Mutating a nanobody against a gammaproteobacterial toxin

The target is a toxin from Gammaproteobacteria: MSNYRLSPLAEEDLFKIISTTIESWGSAQAKVYAQTIDSALLKLAQYPDFGRERSDVYNGARSFPVEKHIVFYQVSDNGIDVARILHQRMDLSKHF

The starting nanobody, numbered sequentially rather than by an antibody scheme: QVQLVESGGALVQPGGSLRLSCAASGFTFELLAMRWYRQAPGKEREWVAAIITIIGSITYEDSVKGRFTISRDDARNTVYLQMNSLKPEDTAVYYCAALVATRRPGTGRVKLPLHWGQGTQVTVSS

Computed backbone of the complex, before any changes:
């Protein structure tokens, strides 16, 4: 039974992504993009080793790209714990 | 404009069950998420459970996981919190909150303000 869990900050990241997508492309596209992220997180929960090791960010960190964003997560007993979902061009030092 | 009405709070014995309701109305944009919070006397308000309605994802705070179940009735714009195996430490005012996308006039920017209900009292006591 593999699943993902969003940290409070990762949840904020997701809703920021939704709001900016609504602004640019409307509610229908925001739903599609949110579902794309959800599907990727479910896949990572089943295959936690898919992401690149990122101990340079923090101990145990992994990253995986989804569209224009990067998911930062760590492996848990029952899947993954999602730490952040950041735009691919963001400065990581400001967010970790 | 956005209105949230909680109901279902009551006095129950330890081990009992309650179902809280949160009926939402008065919004013209997509409801993105519904959350339950609680505030015990003398404590800060704490998050309990959430549903991200746009994708159907449900999460629970660890202390209620397995005892509380969130569900929804889209026809009534209502979210429920089924609370089983209640304990004295569950005593609190329970609040629902909603994230509703709002487009600001003039700028076209979208904000996700959190709208709050007035709360419903749950008391678990022998």
């Amino acid at each position: 039974m593999s699943n993902y869990r969003l940290s409070p900050l990762a949840e904020e990241d997701l809703f920021k992504i939704i709001s900016t997508t609504i602004e640019s492309w409307g509610s229908a596209q925001a739903k599609v993009y949110a579902q794309t992220i959800d599907s990727a997180l479910l896949k990572l929960a089943q295959y936690p080793d898919f992401g690149r090791e990122r101990s340079d960010v923090y101990n145990g960190a992994r990253s995986f790209p989804v569209e224009k964003h990067i998911v930062f997560y760590q492996v848990s007993d029952n899947g993954i714990d999602v730490a952040r979902i950041l735009h691919q061009r963001m400065d990581l030092s400001k967010h970790f | 404009q956005v209105q949230l009405v909680e109901s279902g709070g009551a006095l129950v014995q330890p081990g009992g069950s309650l179902r809280l309701s949160c009926a939402a109305s008065g919004f013209t944009f997509e409801l993105l998420a519904m959350r339950w919070y609680r505030q015990a006397p003398g404590k800060e308000r704490e998050w309990v459970a959430a549903i991200i309605t746009i994708i159907g994802s449900i999460t629970y705070e660890d202390s209620v996981k397995g005892r509380f179940t969130i569900s929804r009735d889209d026809a009534r714009n209502t979210v429920y919190l089924q609370m089983n195996s209640l304990k004295p430490e569950d005593t609190a005012v329970y609040y629902c909150a909603a994230l509703v996308a709002t487009r600001r006039p003039g700028t076209g920017r979208v904000k996700l303000p959190l709208h709050w209900g007035q709360g419903t009292q749950v008391t678990v006591s022998s």

All structures and binding effects here are predicted by computation, and none is measured.

Round 1. In silico, Ile55His should sharply lower affinity for the target. In the starting design, our first template, Ile55 of CDR2 rests against the target's helical residues Ala34, Gln35 and Asp38. With histidine, the nanobody cannot be placed reliably, so there are no new contacts to inspect. A polar ring is presumably a poor substitute for an aliphatic side chain here.

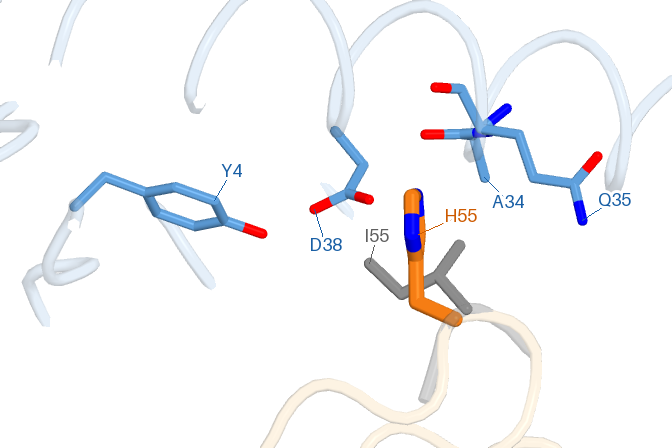
Ile55His laid onto the template's pose, with the old side chain in gray, the new one in orange, and target Tyr4, Ala34, Gln35 and Asp38 in blue. Here and below, any dashes link polar atoms that lie close in one sampled model; the description keeps to bonds found in a majority of the models.

Round 2. Arg103Asn likely disfavors complex formation. Arg103 in CDR3 hydrogen bonds to the backbone of target Ile22, whereas the shorter asparagine finds no lasting partner. The pose also shifts, and binder Val110 loses its packing against target Ser19 and Ile22 and its backbone hydrogen bond to Glu23. The cost may therefore be spread along the loop.

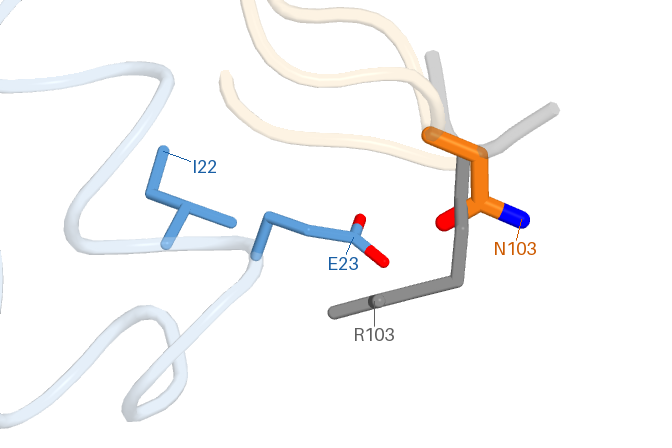
Arg103Asn beside target Ile22 and Glu23.

Round 3. Against the target, the Ile52Tyr variant is predicted to perform far worse than the template. Ile52 in CDR2 makes a hydrophobic contact with target Phe15, and the variant has no dependable binding pose. Pairing two aromatic rings can look attractive, but there is probably too little room for tyrosine.

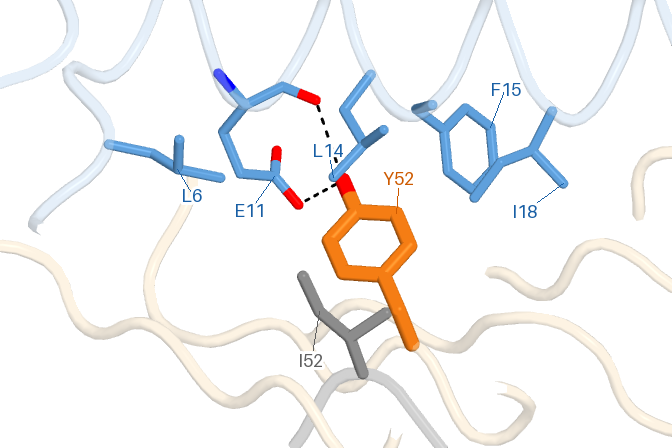
Ile52Tyr with target Leu6, Glu11, Leu14, Phe15 and Ile18.

Round 4. In silico, Leu112Ile should raise affinity, and the variant becomes the template. Leucine at this CDR3 position touches target Phe15 and Ser19, while isoleucine touches only Phe15. The mutation keeps the side chain hydrophobic and moves its branch nearer the backbone, but the contacts do not explain the gain.

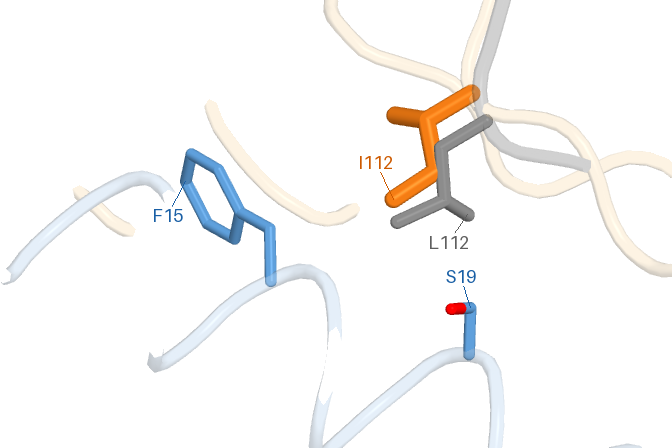
Leu112Ile next to target Phe15 and Ser19.

Round 5. Ile55Ala together with Gly108Asn likely disfavors complex formation strongly. In the template, binder Ile55 lies against target Ala34 and Asp38, and Gly108 in CDR3 only grazes target Glu23. The double mutant yields no trustworthy pose. Lost packing at 55 would fit round 1, but replacing a flexible glycine could also strain CDR3, and the two effects cannot be separated.

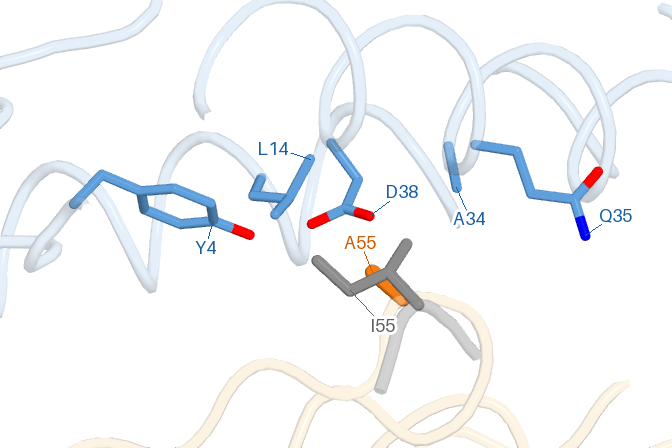
Ile55Ala with target Tyr4, Leu14, Ala34, Gln35 and Asp38.

Round 6. The Arg103Lys variant is expected to perform on par with the template, which keeps its arginine. Lysine gives up the hydrogen bond to the backbone of target Ile22 and forms no stable contact in its place. That bond thus looks dispensable, and asparagine's trouble in round 2 may have more to do with lost length or charge, or with the shifted pose.

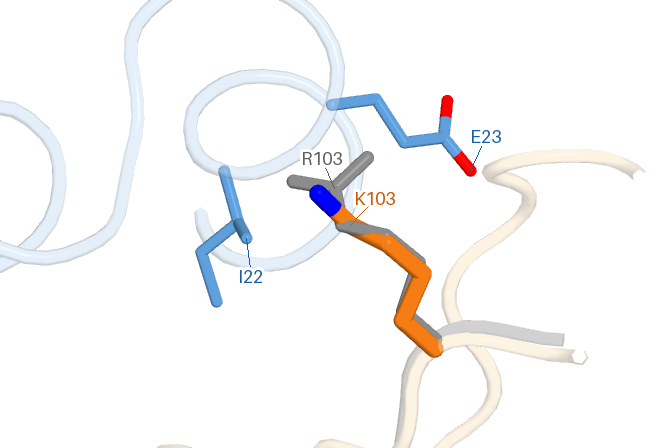
Arg103Lys near target Ile22 and Glu23.

Round 7. In silico, Ile52Leu should lower affinity for the target. Both isomers sit against target Glu11 and Phe15, so the contacts alone do not account for the drop. Taken with the tyrosine result, it suggests a site that is sensitive to shape and prefers the beta-branched isoleucine.

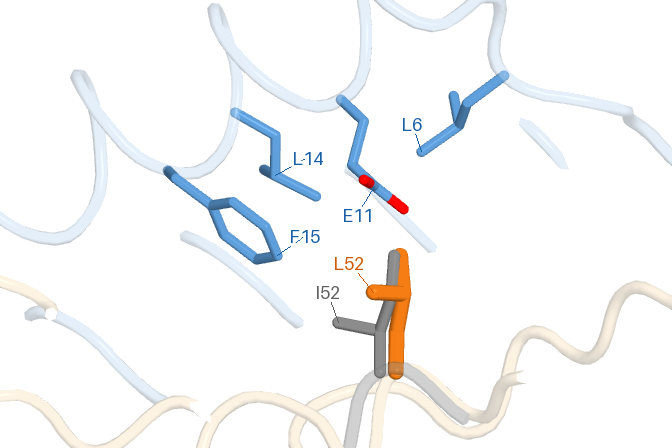
Ile52Leu among target Leu6, Glu11, Leu14 and Phe15.

Round 8. Ser57Lys likely favors complex formation by a wide margin, and it joins Ile112 in the template. Serine at this CDR2 position hardly reaches target Tyr4. Lysine lies along Tyr4 and hydrogen bonds both to its backbone and to target Asn3, while binder Ile55 regains contact with target Gln35. Reach seems to be the advantage, with the long aliphatic stem providing packing and delivering an amino group to the target's strand.

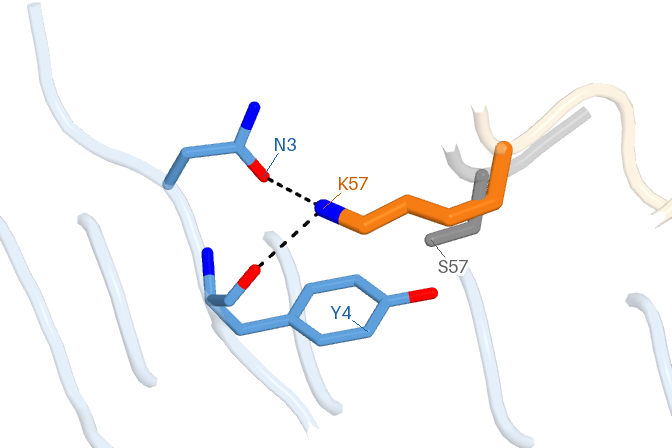
Ser57Lys alongside target Asn3 and Tyr4.

Round 9. Retried on the updated template, the Arg103Lys variant is predicted to perform about equally well and is not adopted. Arg103 now only brushes target Ile22 and Glu23, so little seems to be lost when lysine makes no persistent contact. Binder Phe29 picks up packing against target Ile22, with no evident net benefit.

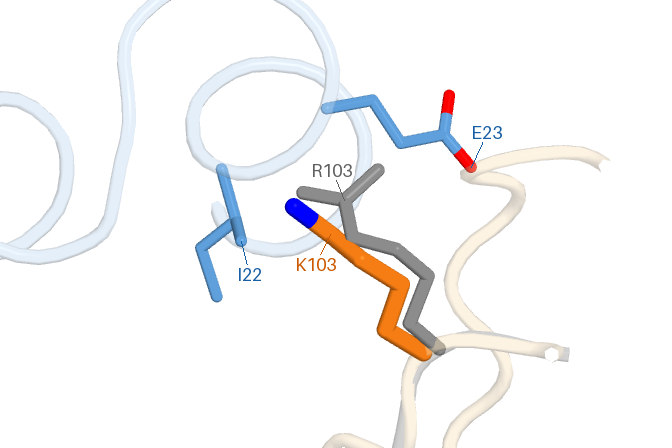
Arg103Lys with target residues Ile22 and Glu23.

Round 10. In silico, Glu30Phe plus Arg35His, both in CDR1, should greatly lower affinity. Glu30 only skims target Lys31, whereas phenylalanine packs against target Ile18, Ile22, Ser27 and Lys31, and binder Phe29 also meets Ile22. Meanwhile, His35 loses the salt bridge that arginine makes with target Glu11. The broken charge pair is a plausible cause, though the bulky phenylalanine may carry its own cost. Extra packing does not guarantee a better design.

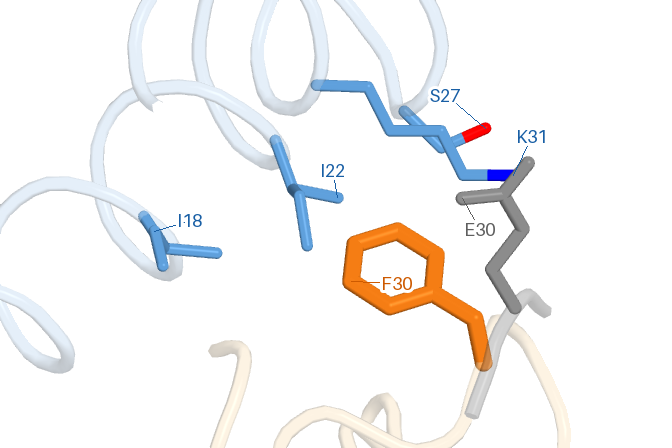
Glu30Phe with target Ile18, Ile22, Ser27 and Lys31.

Round 11. Ala101Val likely disfavors complex formation to a large degree. Ala101 in CDR3 has only marginal contact with target Ile22, and valine packs against it, which on its face does not explain a loss. One possibility is that the branched side chain crowds the loop or restricts its conformation.

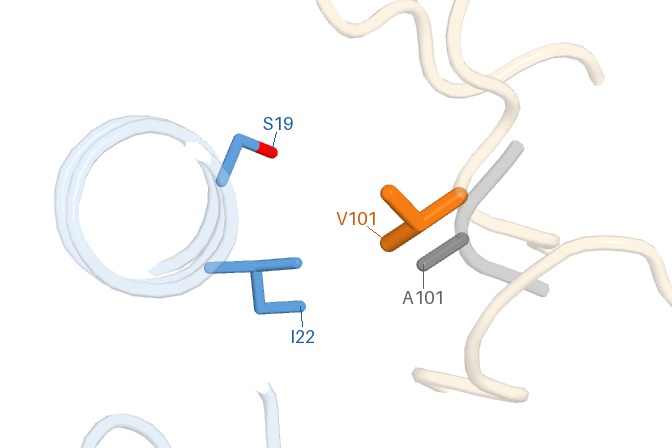
Ala101Val beside target Ser19 and Ile22.

Round 12. Against the target, the Ile55Asn variant is computed to perform much worse than the template. Isoleucine covers target Ala34, Gln35 and Asp38, and with asparagine no convincing pose emerges. Asparagine is not much smaller but is polar, which supports the idea that this position needs a nonpolar surface, even though two of its partners have polar tips.

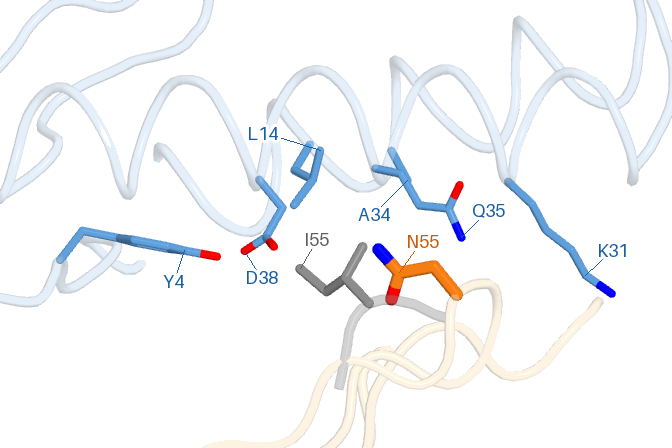
Ile55Asn with target Tyr4, Leu14, Lys31, Ala34, Gln35 and Asp38.

Round 13. In silico, Glu30Asn combined with Lys57Ser should lower affinity steeply. The pair replaces a residue that scarcely meets target Lys31 and removes the lysine that bonds to target Asn3 and Tyr4, and the resulting pose is too uncertain to read. Round 8 makes the reversion at 57 the natural suspect, although Asn30 could contribute.

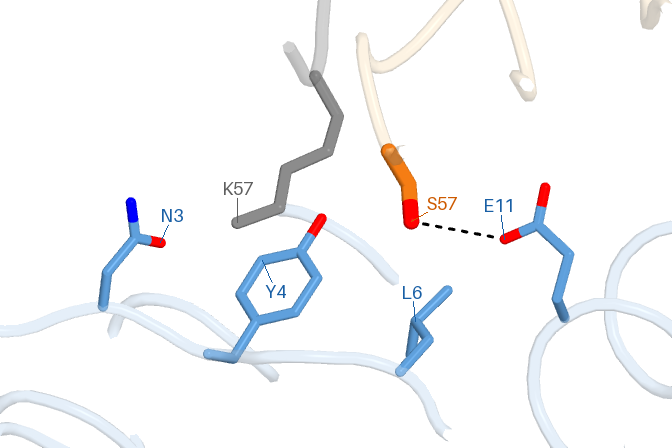
Lys57Ser near target Asn3, Tyr4, Leu6 and Glu11.

Round 14. The reversion Ile112Leu likely leaves complex formation unaffected, and isoleucine stays. Here both side chains contact target Phe15 and Ser19. The advantage from round 4 does not reappear now that binder Lys57 is present, so the preference between these isomers seems to depend on the rest of the design.

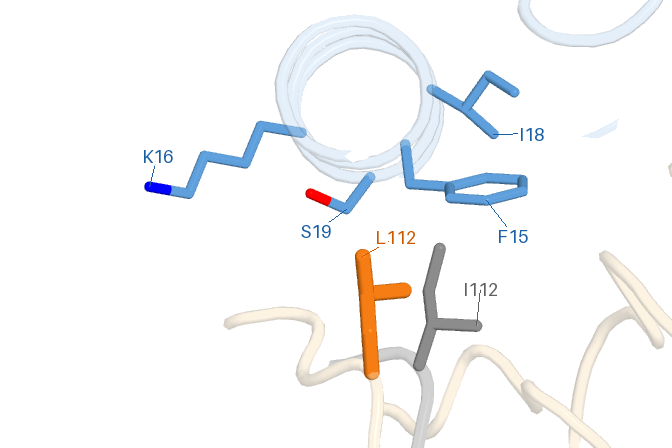
Ile112Leu with target Phe15, Lys16, Ile18 and Ser19.

Round 15. The Glu30Ile variant is predicted to match the template and is not carried forward. A glancing contact with target Lys31 gives way to packing against target Ser27. Since a hydrophobic residue can stand in for the acid, the negative charge at 30 appears to be unnecessary.

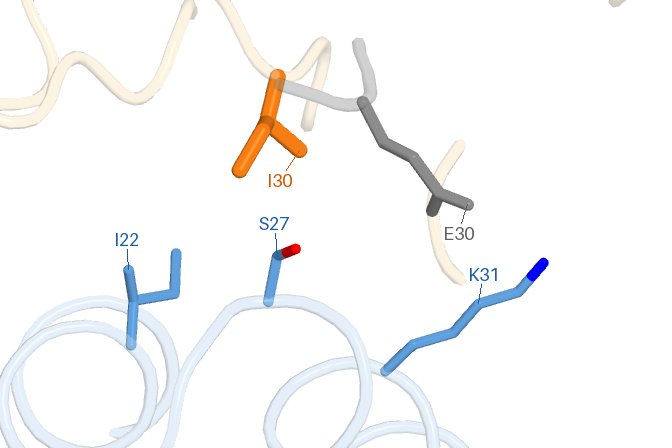
Glu30Ile near target Ile22, Ser27 and Lys31.

Round 16. In silico, Glu30Gln should not appreciably alter affinity, so glutamate remains. Glutamine has nearly the same shape without the charge, and it trades a faint touch on target Lys31 for an equally faint one on Ser27. This again suggests that the template relies little on this side chain.

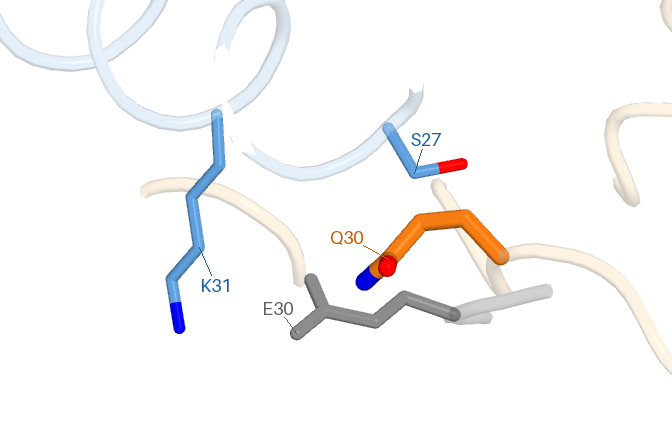
Glu30Gln beside target Ser27 and Lys31.

Round 17. Leu99Val with Val110Thr, both in CDR3, likely favors complex formation, and the pair enters the template. The smaller Val99 keeps leucine's contact with target Phe15. Position 110 changes partners: valine packs against target Ser19, Ile22 and Glu23 and has a backbone hydrogen bond to Glu23, whereas threonine has one to target Lys16. Elsewhere, binder Ala101 gains packing and Thr102 a backbone hydrogen bond with target Ser19, binder Ile112 lets go of Ser19, and binder Glu30 reaches target Ile22. The loop appears to settle differently along the helix, and neither mutation can be credited alone.

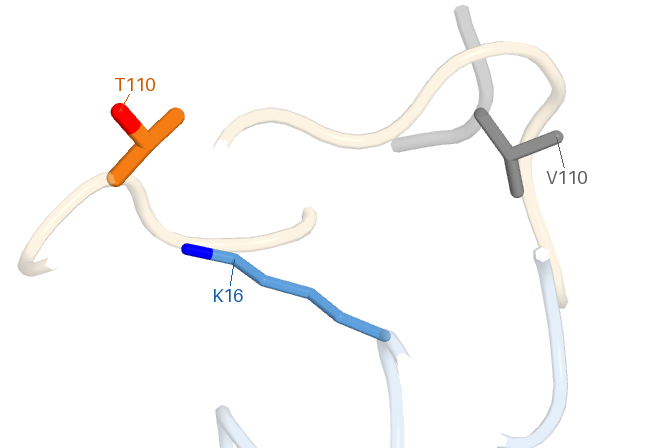
Val110Thr with target Lys16, the old binder laid onto the new pose.

Round 18. The variant carrying Ile54Val and Gly106Arg is expected to perform on par with the template, which stays unchanged. In CDR2, Val54 preserves isoleucine's packing against target Ile18 and Lys31. In CDR3, Arg106 loses glycine's backbone hydrogen bond to target Lys16 without finding a regular partner, and binder Pro105 comes away from target Ser19. Both mutations may be tolerated, or their effects may cancel.

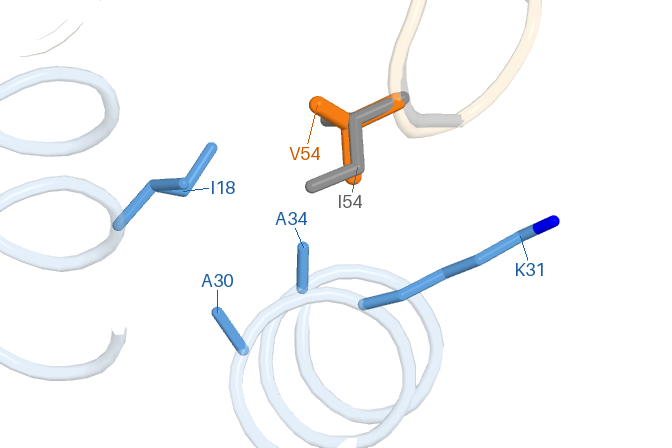
Ile54Val among target Ile18, Ala30, Lys31 and Ala34.

Round 19. In silico, Arg35His on its own should lower affinity. Arginine's salt bridge with target Glu11 dwindles to a slight touch, probably because histidine is shorter and mostly uncharged at neutral pH. This supports a role for His35 in round 10. The larger loss there may involve Phe30, but the templates also differ.

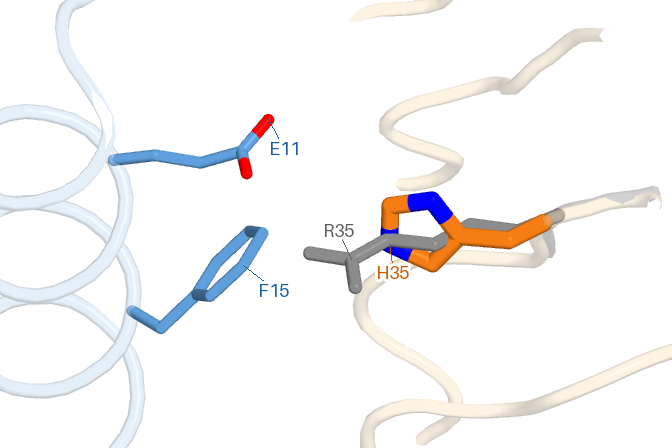
Arg35His next to target Glu11 and Phe15.

The best design overall is the template from round 17, which carries Ser57Lys, Leu99Val, Val110Thr and Leu112Ile. It is predicted to bind far better than the starting nanobody, and its interface is modelled with confidence.

Its sequence is: QVQLVESGGALVQPGGSLRLSCAASGFTFELLAMRWYRQAPGKEREWVAAIITIIGKITYEDSVKGRFTISRDDARNTVYLQMNSLKPEDTAVYYCAAVVATRRPGTGRTKIPLHWGQGTQVTVSS

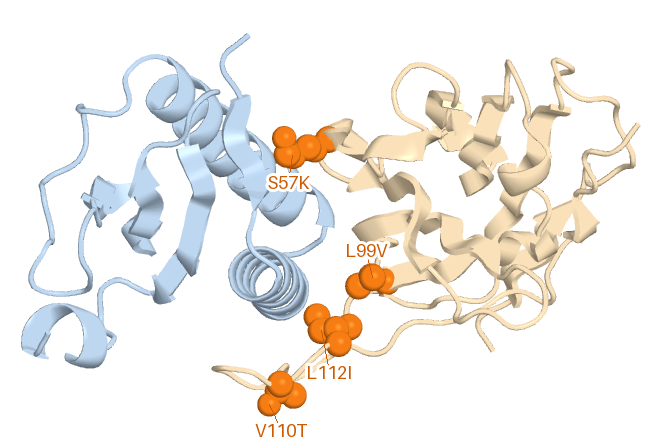
The whole final complex, with the target in pale blue, the binder in pale orange and the side chains that differ from the start as orange spheres.

The predictions favor a binder that surrounds target Phe15 and Ile18 with aliphatic side chains, here Leu32, Ala33, Ile52, Ile54, Val99 and Ile112. Position 52 prefers isoleucine to both leucine and tyrosine, while 112 accepts either isomer once Lys57 is in place. Binder Ile55, against target Ala34, Gln35 and Asp38, looks especially hard to replace, since every variant lacking it fares far worse.

Around this core, the predictions favor two long, positively charged side chains: Arg35 to pair with target Glu11, and Lys57 to reach target Asn3 and Tyr4. They also favor Val99 and Thr110 as a pair, in a CDR3 that makes backbone hydrogen bonds with target Glu12, Lys16, Ser19 and Glu23. On the templates where they are tried, lysine is acceptable at binder position 103, as are isoleucine and glutamine at 30. By the same predictions, the things to avoid are polar residues at 55, histidine at 35, a return to serine at 57, asparagine at 103, and the extra bulk of tyrosine at 52 or valine at 101.